Researcher: The target, a bacterial methylase involved in ubiquinone/menaquinone biosynthesis, has this sequence: MNPHVRKFQFIAPFYGLFFKPQVLGYSWVIKKHISELNIAGCETVLDLGSGTGAFGRCWQDLGYSVTAVDASPAMVQLCLKNGLQCLEQDFLEGLTFPDDHFDVVVSAYVAHGLPVADREKLYRESARVGKDLVLFHDFGGRSRFSISVIEKMEGSCYKEFIARAPGEMERSFRRVDALPLSSWTCWYICRP

The starting nanobody, numbered sequentially like the target, is: QVKLEESGGGLVQAGGSLRLSCAASGRTFFISHMGWFRQTPGKERELVAAIHLGIDITHYADSVKGRFTISRDNAKSTVYLQMNSLKPEDTAVYYCAAATPAGSRVYWGPGTQVTVSS

Where does it sit?

Modeller: On a largely hydrophobic surface that includes the target's loop residues Phe18, Tyr109 and Trp184 and helical residues Pro21, Trp28 and Ile150. All three CDRs and some framework residues take part. The structures and binding effects are computed, and only experiments could confirm them.

Researcher: What happens with S32W and G35I in CDR1?

Modeller: Ser32 rests against the target's Trp184, and Gly35 grazes its Phe18. This candidate comes out far behind in the prediction, with no reliable placement. One or both positions may lack room for the added bulk.

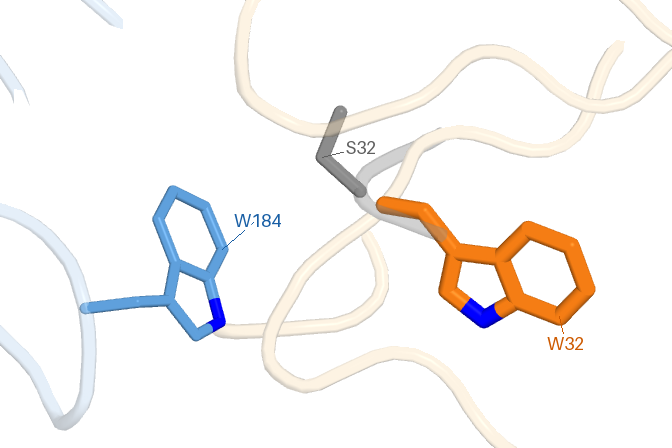
S32W overlaid on the parent's pose near target Trp184, with the old side chain gray, the new one orange and the target blue. These views use one predicted model apiece and draw its polar contacts as dashes; some don't hold up in repeat predictions, and the text doesn't count them.

Researcher: And F30L in CDR1 with V106A in CDR3?

Modeller: Phe30 covers the target's Val149, Ile150 and Met153, while Val106 skims its Phe18. Predicted binding is essentially unchanged. Leu30 holds no consistent contact and Ala106 only brushes target Ile11, so the phenyl ring seems dispensable.

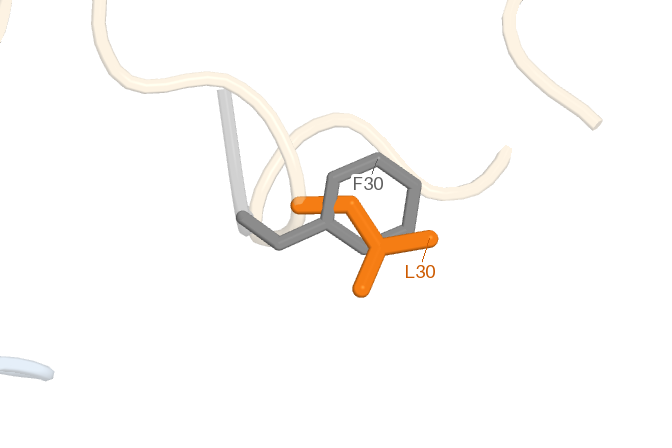
F30L, with the parent overlaid on the new pose and no target residue close enough to show.

Researcher: What about P101Q in CDR3?

Modeller: Pro101 lies against the target's Tyr109 and Trp184. The candidate comes out level in the prediction. Gln101 keeps both and adds target Phe139, and the binder's Phe29 reaches target Ile150, but these extra contacts bring no evident benefit.

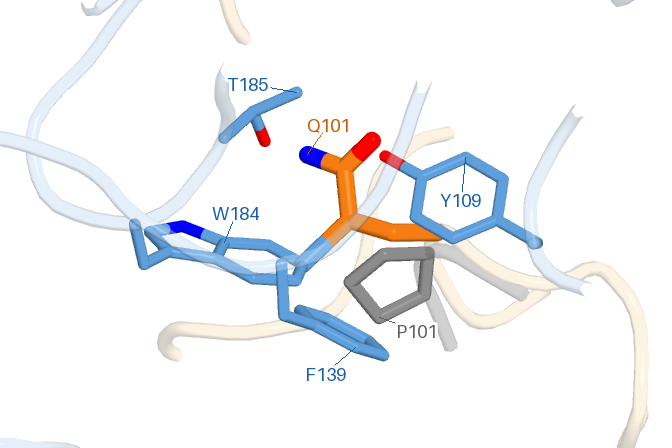
P101Q among target Tyr109, Phe139 and Trp184.

Researcher: Suppose I55G in CDR2 comes with A102S in CDR3?

Modeller: Ile55 meets the target's Trp28, and Ala102 its Tyr109. The pair is predicted to impair binding severely, and no dependable pose emerges. Glycine removes a side chain that covered the tryptophan, a plausible cause, though the two effects cannot be separated.

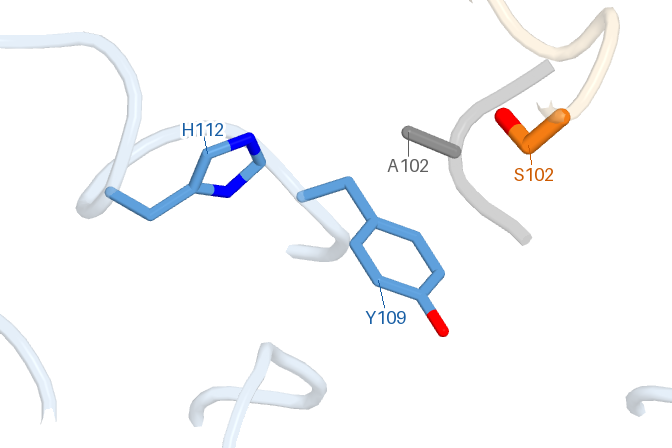
A102S near target Tyr109 and His112.

Researcher: How do R27H and G35V fare in CDR1?

Modeller: Arg27 leans on the target's Val149, and Gly35 is just within reach of its Phe18. The candidate falls far behind in the prediction, without a credible pose. Both candidates with a branched residue at 35 fare this way, suggesting tight space, although each carries another replacement.

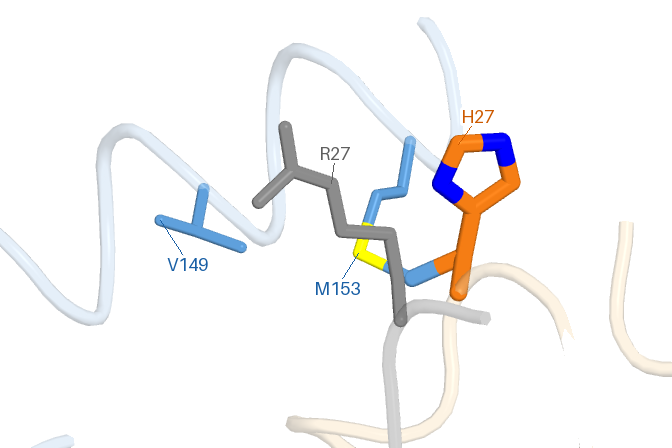
R27H beside target Val149 and Met153.

Researcher: What does T58L do in CDR2?

Modeller: Thr58 only skims the target's Leu24. Predicted binding stays about the same. Leu58 is equally peripheral, which probably explains it, even though the binder's Arg27 gains a hydrogen bond to target Met153's backbone and its Phe29 meets target Val149.

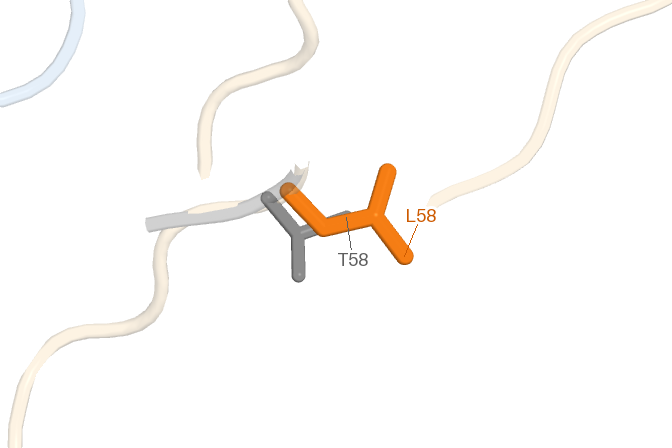
T58L, with no target residue near enough to draw.

Researcher: And R27F with T58P?

Modeller: Arg27 contacts the target's Val149, and Thr58 lies at the fringe of its Leu24. The prediction puts this candidate even with the parent. Phe27 settles against target Met153 instead, while Pro58 stays marginal. One nonpolar contact apparently substitutes for another.

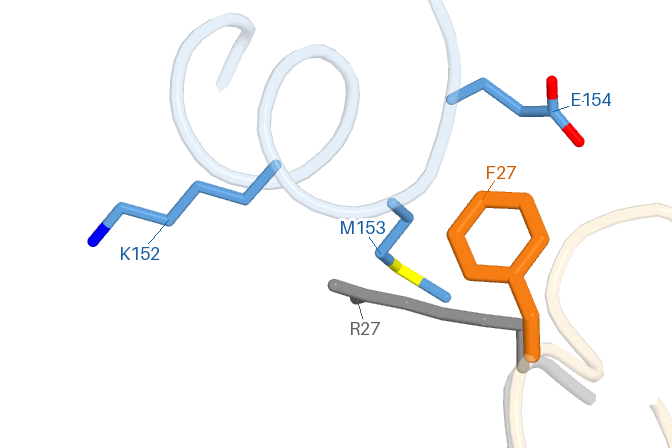
R27F near target Lys152, Met153 and Glu154, with the parent overlaid on the new pose.

Researcher: What about R27M with S104R in CDR3?

Modeller: Arg27 touches the target's Val149, and Ser104 brushes its Tyr15 and Glu154. There is no clear change in predicted binding. Met27 spans target Val149 and Met153. Arg104 reaches target Ile11 and Tyr15 but also nears its Lys7, so repulsion between positive charges may offset the added packing.

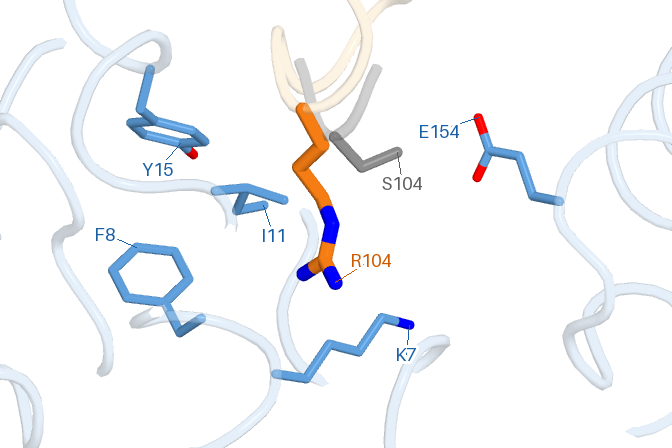
S104R among target Lys7, Ile11, Tyr15 and Glu154.

Researcher: How about H59D in CDR2 with P101F?

Modeller: His59 lies across the target's Lys20, Pro21 and Leu24, and Pro101 against its Tyr109 and Trp184. The candidate draws level in the prediction. Asp59 retains only Leu24, and Phe101 exchanges Trp184 for target Phe139. Either both positions are tolerant or their effects cancel. The starting design remains the parent.

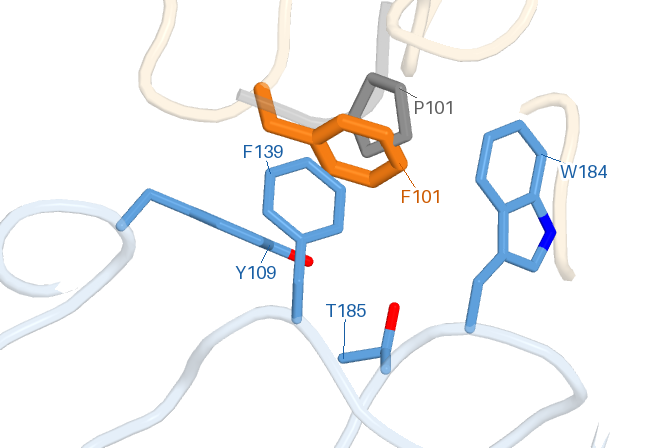
P101F near target Tyr109, Phe139 and Trp184.

Researcher: What does S32G do?

Modeller: Ser32 sits against the target's Trp184. Removing its side chain is predicted to improve binding, and this becomes the parent. Gly32 hardly contacts Trp184, but the binder's neighbouring Ile31 now engages target Ser146, Val149 and Ile150. Glycine's small size and backbone freedom probably let CDR1 settle against that helix, consistent with the poor showing of the Trp32 candidate.

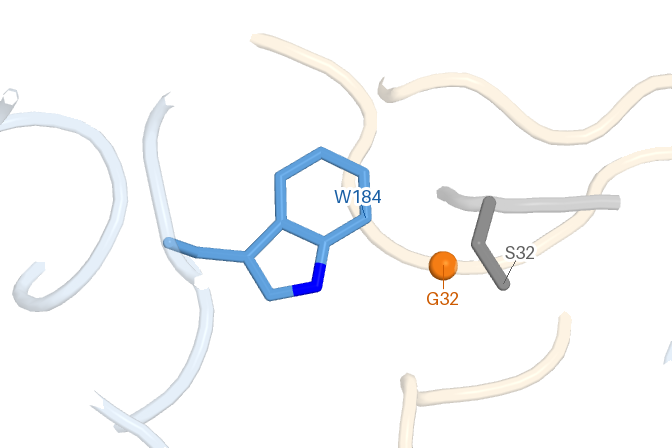
S32G beside target Trp184.

Researcher: And I31L with I55E?

Modeller: Ile31 nestles among the target's Ser146, Val149, Ile150 and Trp184, while Ile55 meets its Trp28. This candidate comes out behind in the prediction. Leu31 has no stable contact, though Glu55 still reaches Trp28. The pose shifts: the binder's Pro101 backbone gains a hydrogen bond to target Gln22, while its His52 and Thr100 leave target Trp184 and Glu154, respectively. Leucine's different branching or a charge beside the tryptophan could be responsible.

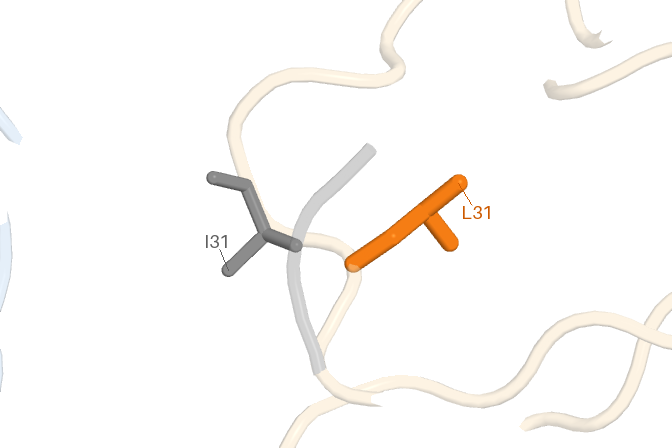
I31L, with the parent overlaid on the new pose and no target residue within drawing range.

Researcher: What about I55Y with A102S?

Modeller: Ile55 contacts the target's Trp28. Ala102 touches its Tyr109 and makes a backbone hydrogen bond to its Tyr15. The candidate comes out ahead in the prediction, and both replacements carry forward. Tyr55 covers target Trp28, Val29 and Ser182 and hydrogen-bonds to the backbone of target Leu181. Ser102 keeps Tyr109 and hydrogen-bonds to target Glu154. The binder's His33 and Arg105 also gain hydrogen bonds to the target backbone, while its Ile57 leaves target Leu24. Either new hydroxyl could help. Since serine is tolerated here, Gly55 looks the likelier cause of the earlier setback.

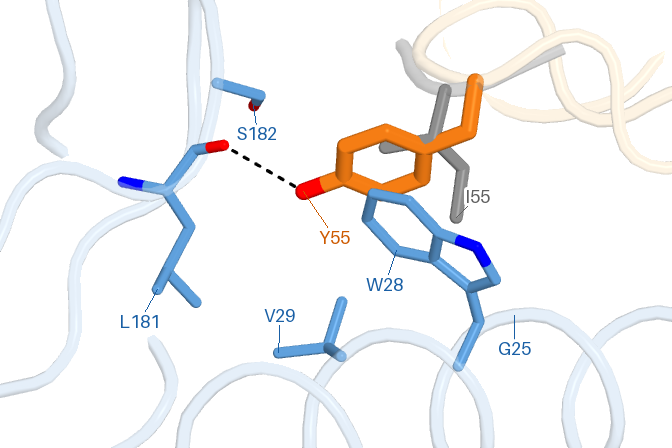
I55Y near target Trp28, Val29, Leu181 and Ser182.

Researcher: And G54D with Y55I, restoring isoleucine?

Modeller: Gly54 grazes the target's Trp184, and Tyr55 has those contacts from Trp28 to Ser182. The pair is predicted to improve binding, making it the new parent. Asp54 rests against target Ser182 and Trp184, while Ile55 keeps only Trp28. The binder's Phe29 trades target Phe145 for Trp184, its Ile31 trades target Ser146 for Phe139, and its Val2 leaves target Met153. Fuller enclosure of Trp184 may explain the gain. Neither replacement is isolated, but tyrosine's extra contacts appear unnecessary here.

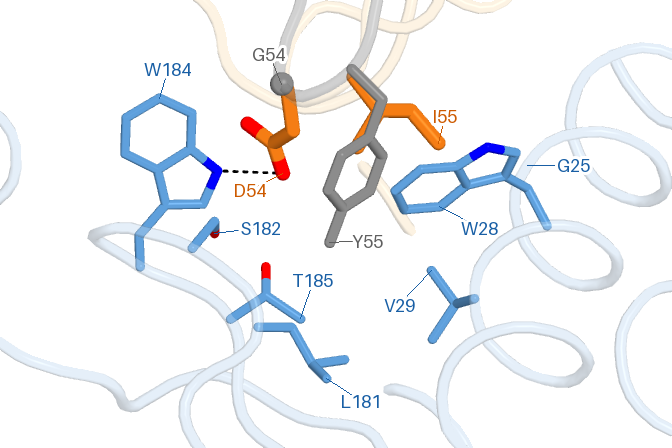
G54D and Y55I near target Trp28, Ser182 and Trp184.

Researcher: How do I57V and T58G fare in CDR2?

Modeller: Ile57 lies against the target's Trp28, and Thr58 skims its Leu24. The prediction places this candidate behind the parent. Val57 touches both residues and Gly58 remains peripheral, while the binder's His59 loses Leu24 and its His52 gains target Gly25. Those contacts offer no clear explanation. Since leucine and proline were tolerated at 58, glycine may loosen the backbone, or valine may simply fill less space.

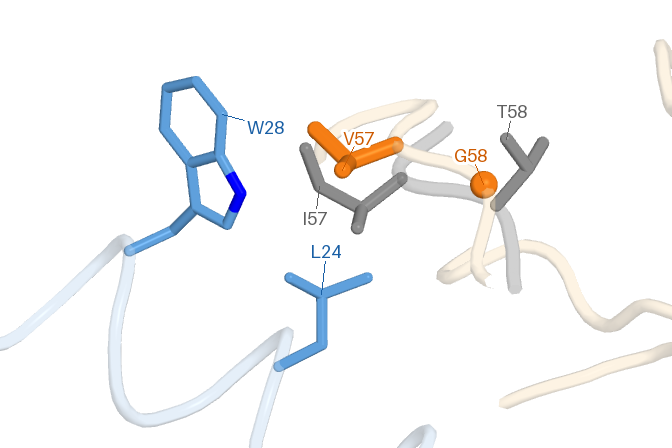
I57V and T58G near target Leu24 and Trp28.

Researcher: What does F29N do in CDR1?

Modeller: Phe29 rests against the target's Trp184. This replacement is predicted to impair binding and is dropped. The pose shifts, Asn29 meets target Val149, and the binder's Ile31 loses target Phe139, Ile150 and Trp184. A new hydrogen bond from the binder's Asp54 to target Ser182 does not compensate. The phenyl ring probably supports a hydrophobic cluster that a small polar amide cannot.

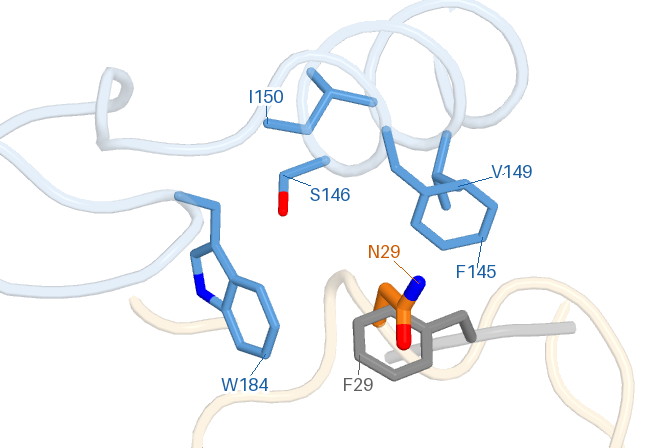
F29N near target Phe145, Val149, Ile150 and Trp184.

Researcher: Which design is best overall?

Modeller: The one carrying S32G, G54D and A102S, which comes out far ahead of the start in the prediction, with a confidently modelled interface: QVKLEESGGGLVQAGGSLRLSCAASGRTFFIGHMGWFRQTPGKERELVAAIHLDIDITHYADSVKGRFTISRDNAKSTVYLQMNSLKPEDTAVYYCAAATPSGSRVYWGPGTQVTVSS

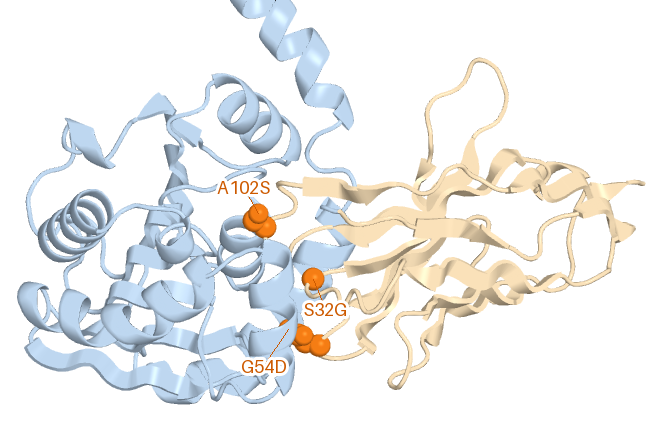
The final complex, with the target pale blue, the binder pale orange and side chains differing from the start as orange spheres.

Researcher: What does this target want from a binder?

Modeller: The predictions favor hydrophobic cover for its aromatic residues. The binder's Phe29 and Ile31 gather around target Trp184, with flexible Gly32 alongside, and its Ile55 and Ile57 cover target Trp28. The binder's His33, Phe37, Ala50, Ala97 and Ala99 surround target Phe18, though these were never varied. Small polar Asp54 and Ser102 suit the binder, with the caveat that each arrived in a pair. Binder positions 27, 30 and 101 look more forgiving.

In the binder, the predictions argue against asparagine at 29 and, less certainly because the replacements were paired, against bulk at 32 or 35, leucine at 31, glycine or glutamate at 55, and trimming 57 and 58 together.